The surface this antibody covers is mostly helical, with short loops at its edges. Exposed leucines lie beside a run of acidic side chains, and a neighboring stretch mixes small, polar and aromatic residues. It belongs to an HPt domain-containing protein from Desulfosporinus, and the binder is an Fv made of a heavy (VH) and a light (VL) variable domain. All structures and binding effects here are predictions, not measurements, and may be mistaken.

Target sequence: MNFTCRYDLKGFSNELGLPLKDMADLFSELIKEIKGELLEARNVLETRNLESLKQINHNIKGISANYRILDLYEQSCQISNALKISCDNQTLQSLFDNLFLTFESAVQEIIAFFAHEGIDISQ

Starting design: VH: QVQLVQSGAEVKKPGASVKVSCKGSGYRFTFSGMHWVRQAPGQRLEWIGEIIPLVKKGKYNQKFKGRVTLTVDISASTAYMELSSLRSEDTAVYYCARGPYSGLVGDEIWGQGTLVTVSS VL: DVVMTQSPLSLPVTPGEPASISCRSSQSLLHERFGTFLNWYLQKPGQSPQLLIYGASNRASGVPDRFSGSGSGTDFTLKISRVEAEDVGVYYCMQNLKSPLTFGQGTKVEIK

A model of the two together, with the target as the first chain:
Amino acid sequence: MNFTCRYDLKGFSNELGLPLKDMADLFSELIKEIKGELLEARNVLETRNLESLKQINHNIKGISANYRILDLYEQSCQISNALKISCDNQTLQSLFDNLFLTFESAVQEIIAFFAHEGIDISQ
Amino acid sequence: QVQLVQSGAEVKKPGASVKVSCKGSGYRFTFSGMHWVRQAPGQRLEWIGEIIPLVKKGKYNQKFKGRVTLTVDISASTAYMELSSLRSEDTAVYYCARGPYSGLVGDEIWGQGTLVTVSS
Amino acid sequence: DVVMTQSPLSLPVTPGEPASISCRSSQSLLHERFGTFLNWYLQKPGQSPQLLIYGASNRASGVPDRFSGSGSGTDFTLKISRVEAEDVGVYYCMQNLKSPLTFGQGTKVEIK
Repeated sequence: MNFTCRYDLKGFSNELGLPLKDMADLFSELIKEIKGELLEARNVLETRNLESLKQINHNIKGISANYRILDLYEQSCQISNALKISCDNQTLQSLFDNLFLTFESAVQEIIAFFAHEGIDISQ
Repeated sequence: QVQLVQSGAEVKKPGASVKVSCKGSGYRFTFSGMHWVRQAPGQRLEWIGEIIPLVKKGKYNQKFKGRVTLTVDISASTAYMELSSLRSEDTAVYYCARGPYSGLVGDEIWGQGTLVTVSS
Repeated sequence: DVVMTQSPLSLPVTPGEPASISCRSSQSLLHERFGTFLNWYLQKPGQSPQLLIYGASNRASGVPDRFSGSGSGTDFTLKISRVEAEDVGVYYCMQNLKSPLTFGQGTKVEIK
């Protein structure tokens, strides 16, 4: 089957001047970090701890921008706006659920890209 | 709350080396690039290079080829710039700056600068 | 290297009046996926540079809305809608699309 990836990881590697093996190390740490933030968001949504949600979203937004995971970044921007206007819990839950699904899809594509290049970064 | 604190001013003779430190706090040191930029008196800002702390590798302005080395100590959240074979035209204020790789987020922060004076 | 050219190089202003600074790059700064790689900085007297505008038009955190950036491709403009005394200093444009990263000559803004 034809291989495709939404993220231009080869182009990013060239712009940074890093071989793909080093890029794999960077993305392994990104995956761990964002996963931890999203799992913590699930815990604090039940208690509506808005300050913790703001910090979690800020962290995801910064990491996503820095690693050029644009769809995560854009969704984190939407969550930032929702938190500014104190929207209801159901809307916040839906936004974070969508962010988590986008993250899982991104992880699958990133792992597949590196596997296609002969680099294993799974788990 | 994000802060970059650089080492103090240095006076050096031609041919010597200088190593400037830049300690970061208030952010995750390994998730941002660290740039080094200098400004000679009356001149424009000049990019020296960037180091990626997690992988300890960097990208250099070819103007400084062979004279500059960028390093990090992750446990100390500190980046270093070493410039060798100093000349009088290397007299400048040297800055570290933290910023995103893509420029999508506007949280770039600069250190206070380190004056390096090269004189006989 | 991408050459960045600013005009004017000196800009005396009266407080309360608008100011406009131009920046031209020798190559397009448009990235096909991530937009425009053009930043503006202010270096106040005796201080390190501070980021004002990134991506040609986005204000950095904490920057007053009297600052705005515009332009595309190779031609960019920084506008200050109403200059204040604290806005004096040297303004730089910078491209971060191509290595080496390069800055304009600077525009010194000062009170008449």

Numbering runs sequentially along each chain and follows no antibody scheme. Edits are always to the binder, and each candidate is compared with the parent sequence, the best design up to that point.

At the start, VH I52, L54 and V55 in CDR-H2 cover the target's leucine patch of L16, L18 and L26. VH K57 and R28 form salt bridges with target D22 and E33, respectively. CDR-H3 lies over target A65 and N66, and CDR-L1 reaches target E15 and R68.

The first candidate, VH V55->N, scores far below the parent sequence. The valine rests against target L18, D22 and L26, whereas the variant cannot be placed on the target with confidence. Asparagine is similar in size but polar, and leucine side chains offer its amide no hydrogen bonds, which may explain the loss.

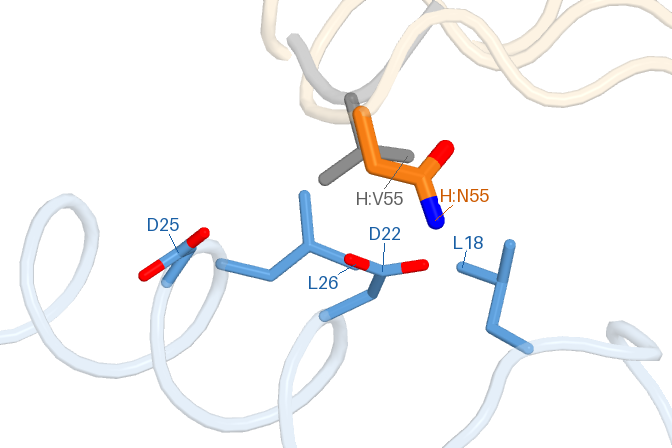
VH V55->N is laid onto the parent's pose near target L18, D22, D25 and L26, with the old side chain gray, the new one orange and target residues blue. In every panel, a dashed line is a polar contact in that particular model; the text follows the consensus of the predictions, so the two can differ.

With VH T30->S + V55->E + Y101->F, the modelled interaction gets much weaker, and no reliable pose emerges. In the parent, VH T30 has no steady contact, while VH Y101 lies against target F12, L16 and N66. A glutamate at VH 55 would put negative charge beside the leucines and target D22. That is a plausible cause, though the three edits cannot be separated.

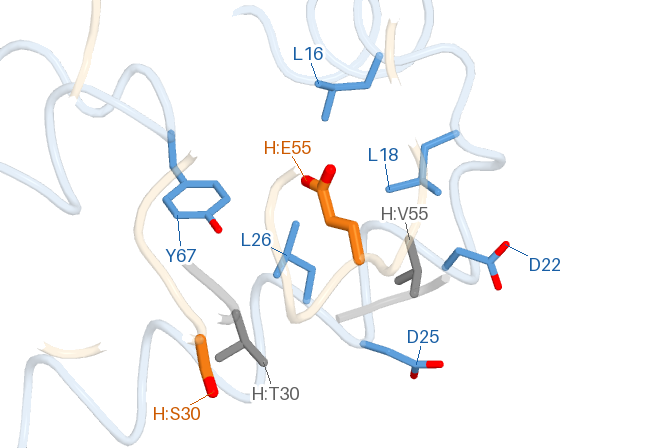
VH V55->E and T30->S are shown with target L16, L18, D22, D25, L26 and Y67.

VH Y101->S + VH L104->H + VL F34->I is predicted to be neutral, and the parent sequence stays. The serine gives up the tyrosine's packing but hydrogen bonds to target N66. The histidine exchanges contact with target A65 for a hydrogen bond to Y73, and the isoleucine keeps target R68 while adding L70 and Y73. Gains and losses may roughly cancel.

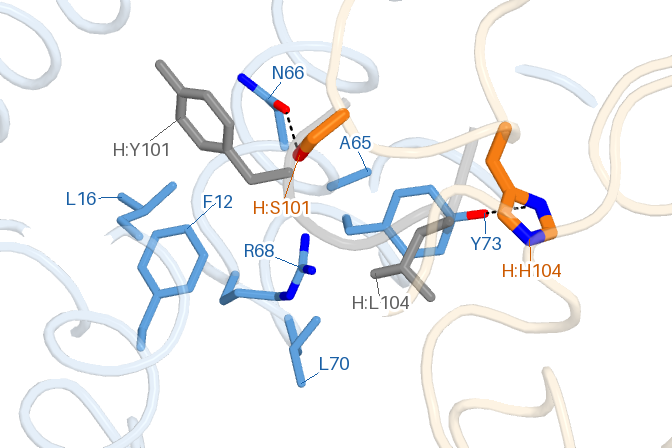
VH Y101->S and L104->H appear among target F12, L16, A65, N66 and Y73.

VH L54->I + S102->D is far less likely to bind, by the model. The parent's leucine touches target L26 and E29, and its serine hydrogen bonds to the backbone of target A65. Aspartate cannot donate a hydrogen bond as a hydroxyl can, and it brings charge toward an acidic target. With no trustworthy pose for the variant, this remains conjecture.

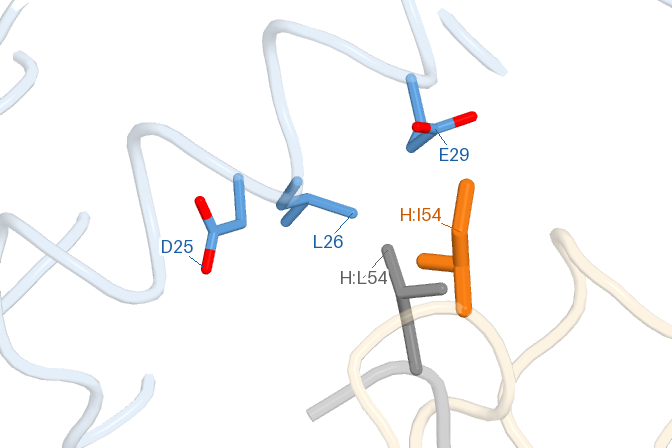
VH L54->I is shown beside target D25, L26 and E29.

The pair VH I52->L + L104->I scores far below the parent, and its placement is uncertain. VH I52 normally meets all three leucines of the target patch, and VH L104 meets target A65. Both edits merely move a branch point, so shape seems to matter at one or both sites even when hydrophobicity is preserved.

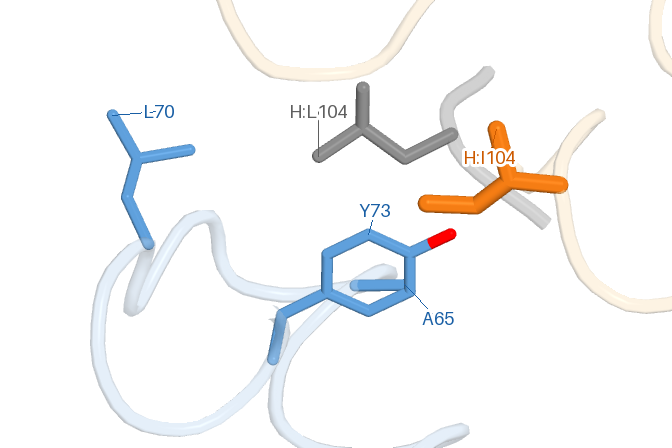
VH L104->I is drawn with target A65, L70 and Y73.

VH Y101->R is predicted to be beneficial and becomes the parent sequence. Like the tyrosine, this CDR-H3 arginine touches target L16 and makes a backbone hydrogen bond to N66. It loses the packing against target F12 and N66, but adds a hydrogen bond to the backbone of target E15 and another from its own backbone to target R68. Arginine probably suits the site because its long stem can lie on a leucine while its charged tip reaches polar groups.

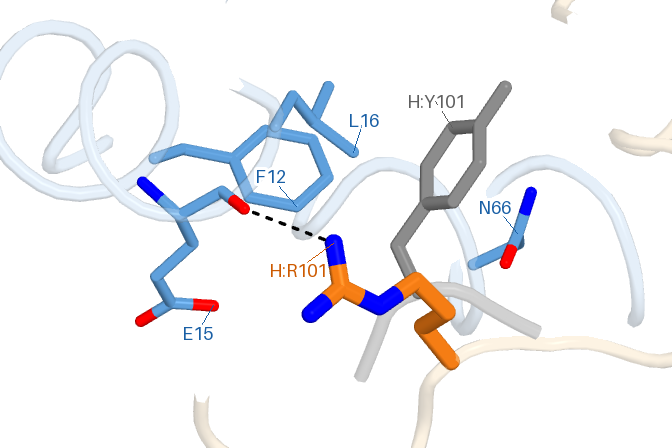
VH Y101->R is shown with target F12, E15, L16 and N66.

The modelled interaction gets weaker with VH V55->T. In this parent the valine contacts target D25 and L26, and threonine keeps only L26. The nearby salt bridge from VH K57 to target D22 also disappears. Threonine has nearly the shape of valine, with a hydroxyl in place of a methyl, so polarity is the likely problem.

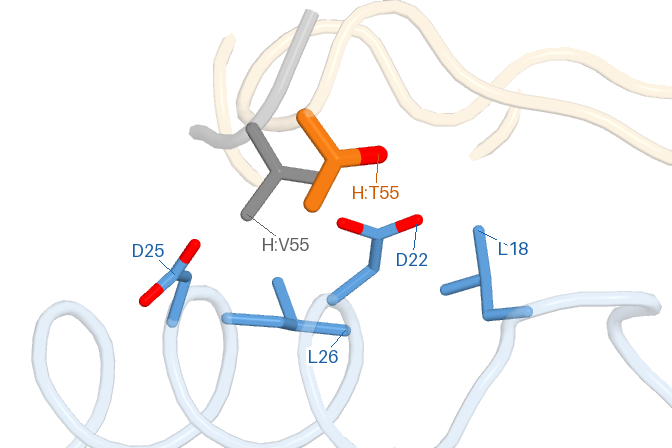
VH V55->T appears beside target L18, D22, D25 and L26.

Alone, VH L54->I scores about level with the parent and is not kept. Isoleucine holds on to target L26 and E29 but releases L30, while VH F31 picks up target E29 and L30 and leaves I63. This tolerance casts suspicion on VH S102->D in the earlier pair, although the parent has changed since then.

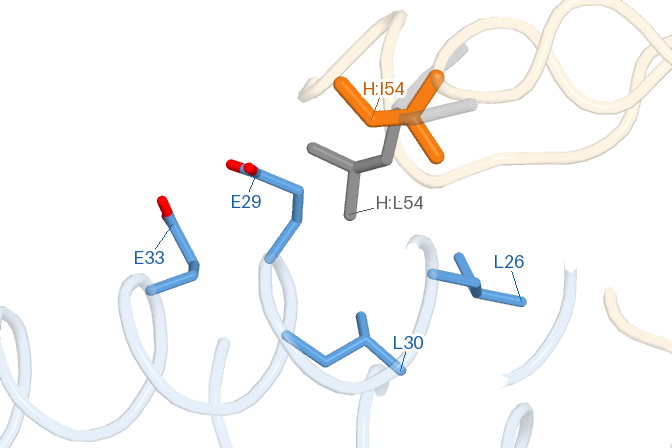
VH L54->I is drawn with target L26, E29, L30 and E33.

VH L54->V + VL R33->N is more likely to bind, by the model, and both edits carry forward. The smaller valine keeps target L26 and E29 and gives up L30, and VH F31 again gains target E29 and L30. In CDR-L1, asparagine loses the arginine's hydrogen bond to the backbone of target R6 but still touches target L70. Much the same VH rearrangement was neutral with isoleucine, so the contacts do not clearly explain the gain.

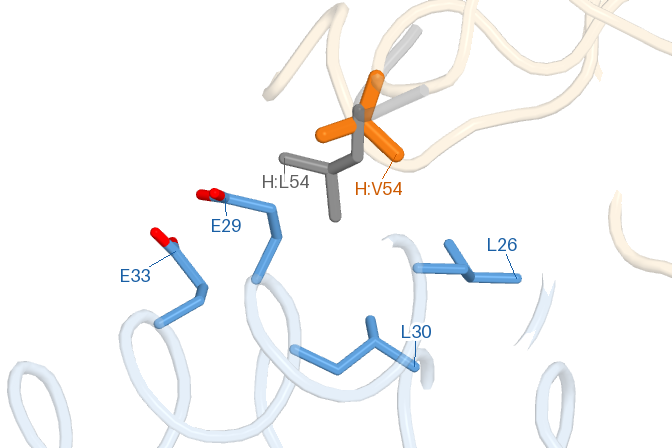
VH L54->V is shown against target L26, E29, L30 and E33.

The candidate VH F31->K + K57->H + D107->T is predicted to be strongly deleterious, and the model settles on no dependable complex. In the parent, the phenylalanine lies across target E29, L30 and E33, the lysine pairs with target D22, and the aspartate hydrogen bonds to target H58. The edits remove an aromatic ring and two charges across all three VH binding loops, and any of these losses could matter.

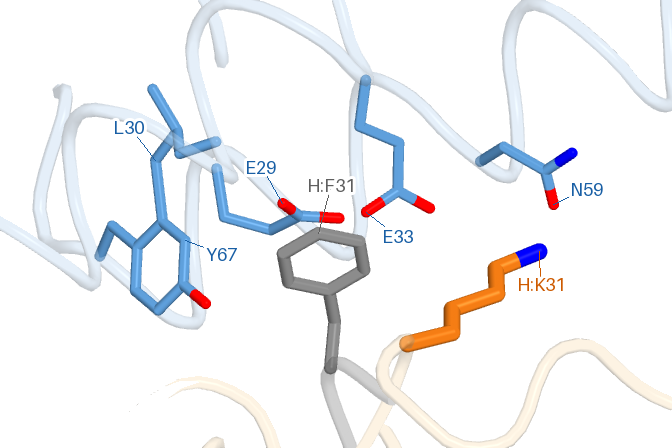
VH F31->K appears with target E29, L30, E33, N59 and Y67.

VH R28->K + F31->Y + G58->K scores far below the parent. The arginine bridges target E33 and E37, whereas lysine reaches only E33. Tyrosine keeps the backbone hydrogen bond to target Y67 and the contact with E33, but trades E29 and L30 for I63. The glycine only grazes the target's L16 to L18 stretch, and its replacement finds no steady partner. Poorer charge pairing and altered ring packing may both contribute.

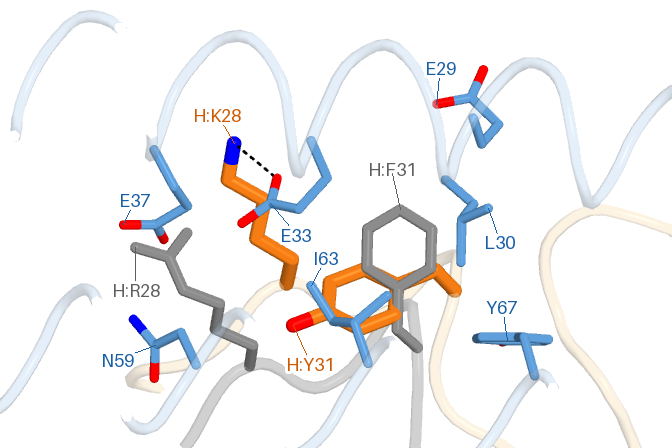
VH F31->Y and R28->K are shown with target E29, L30, E33, E37, I63 and Y67.

With VL F37->D + S99->R, the design is less likely to bind, by the model. The phenylalanine's light contact with target R68 vanishes, and aspartate forms no salt bridge in its place. The arginine, like the serine before it, only brushes target E15, and VH R101 loses its backbone hydrogen bond to target R68. Placing opposite charges near each other does not ensure that they pair.

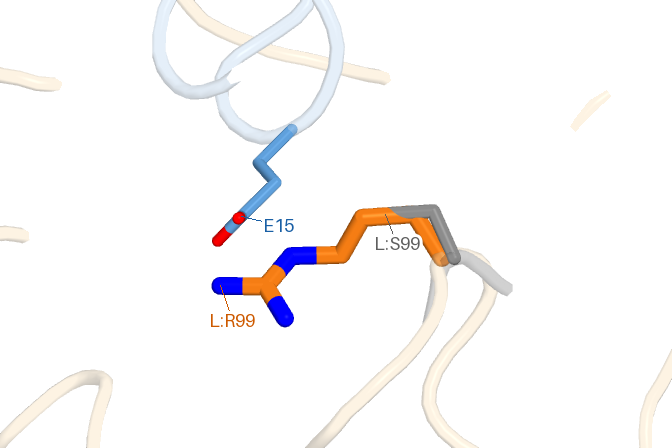
VL S99->R is drawn beside target E15.

VH R28->H + R101->Q makes the modelled interaction much weaker. The short histidine hardly reaches target E33, where arginine bridged both E33 and E37. Glutamine only skims target G62, I63 and N66, losing the salt bridge that VH R101 makes to target E15 in this parent, along with the backbone hydrogen bonds to N66 and R68. The likely cost is the removal of two positive charges facing glutamates.

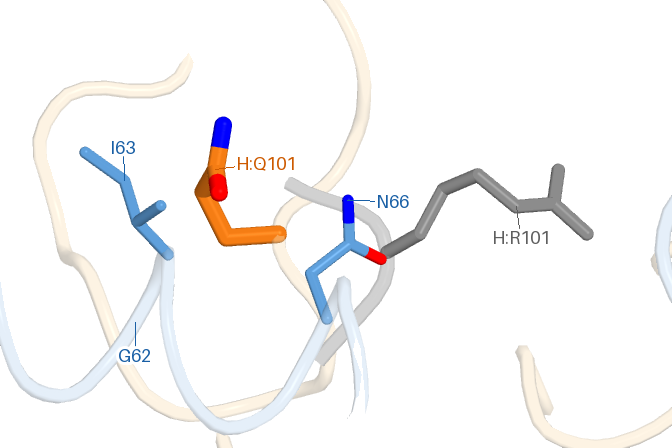
VH R101->Q is shown near target G62, I63 and N66, with the old binder laid onto the new pose.

VH K57->T + VL N33->P is predicted to be strongly deleterious. Threonine touches target L18 but cannot replace the lysine's salt bridge to D22. Proline retains the contact with target L70, though it may constrain CDR-L1, and VH R101 loses its backbone hydrogen bond to target R68. The missing salt bridge is a reasonable suspect, but it is not tested alone.

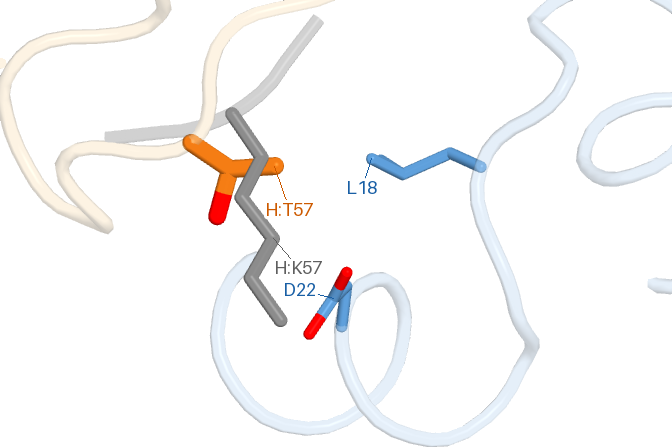
VH K57->T appears with target L18 and D22.

The reversion VH R101->Y scores far below the parent. The pose shifts, and tyrosine makes only glancing contact with target N66 and Y67, without the salt bridge to E15 or the backbone hydrogen bonds. Single edits in both directions now favor arginine over tyrosine here.

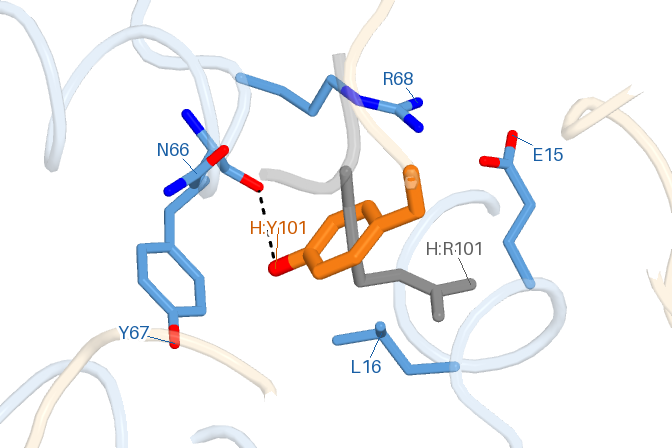
VH R101->Y is drawn with target E15, L16, N66, Y67 and R68.

With VH Y27->K + VH V55->I + VL N33->L, the modelled interaction gets stronger, and this candidate becomes the parent sequence. The tyrosine has no steady contact, but lysine bridges target E33 and E37, taking over from VH R28, which now hydrogen bonds to target H58. Isoleucine keeps the valine's contacts with target D25 and L26, and leucine keeps the asparagine's with target L70. The added charge and the extra nonpolar surface could each help, so no single edit earns the credit.

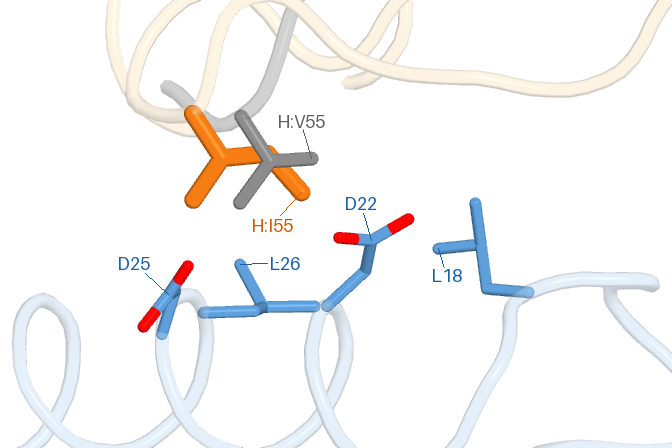
VH V55->I is shown beside target L18, D22, D25 and L26.

VH K27->N + I55->L + L104->W is far less likely to bind, by the model, and yields no convincing pose. Asparagine removes the charge that pairs with target E33 and E37, leucine changes the branching against target D25 and L26, and tryptophan adds bulk beside target Y73. Lost attraction, poorer fit or crowding could each be responsible.

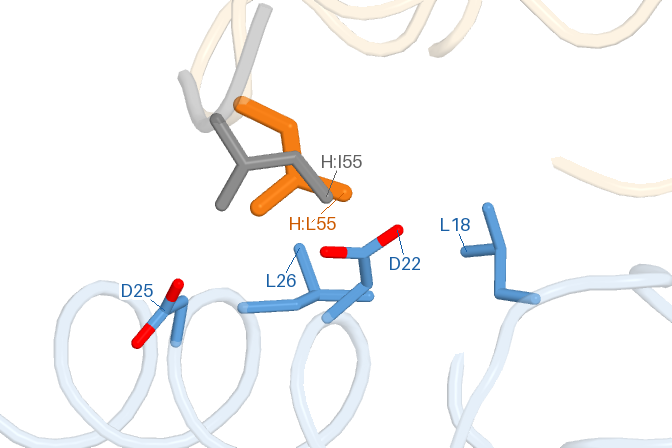
VH I55->L is shown beside target L18, D22, D25 and L26.

The best design overall carries VH Y27->K + L54->V + V55->I + Y101->R, together with VL R33->L, reached by way of asparagine. It scores far above the starting design, and its interface is predicted with confidence.

Final design: VH: QVQLVQSGAEVKKPGASVKVSCKGSGKRFTFSGMHWVRQAPGQRLEWIGEIIPVIKKGKYNQKFKGRVTLTVDISASTAYMELSSLRSEDTAVYYCARGPRSGLVGDEIWGQGTLVTVSS VL: DVVMTQSPLSLPVTPGEPASISCRSSQSLLHELFGTFLNWYLQKPGQSPQLLIYGASNRASGVPDRFSGSGSGTDFTLKISRVEAEDVGVYYCMQNLKSPLTFGQGTKVEIK

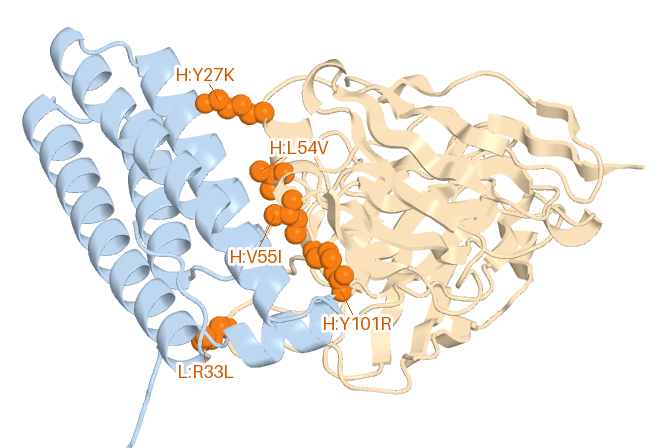
The whole final complex shows the target in pale blue and the binder in pale orange, with side chains that differ from the start as orange spheres.

Against this target, the predictions favor positive side chains facing the acidic residues. The clearest case is arginine at VH 101, which engages target E15, L16 and N66. Lysine at VH 57 pairs with target D22, and a basic residue in CDR-H1, VH K27 in the final design, pairs with target E33 and E37. The evidence for these two sites comes mainly from combined edits.

Around those charges, the predictions favor well-fitted nonpolar contacts. Isoleucine at VH 52 and valine or isoleucine at VH 55 cover target L26, while VH 54 accepts leucine, isoleucine or valine. VH F31 lies along target E29 and E33, VH L104 and V105 meet target Y73 and A65, and VL L33, F34 and F37 cover target R68 and L70.

The model disfavors polar residues at VH 55 and combinations that strip away the salt bridges. Aspartate at VH 102 and replacements for VH F31 are also suspect. Even swaps between leucine and isoleucine deserve care, since side-chain shape appears to matter on this surface as well as chemistry.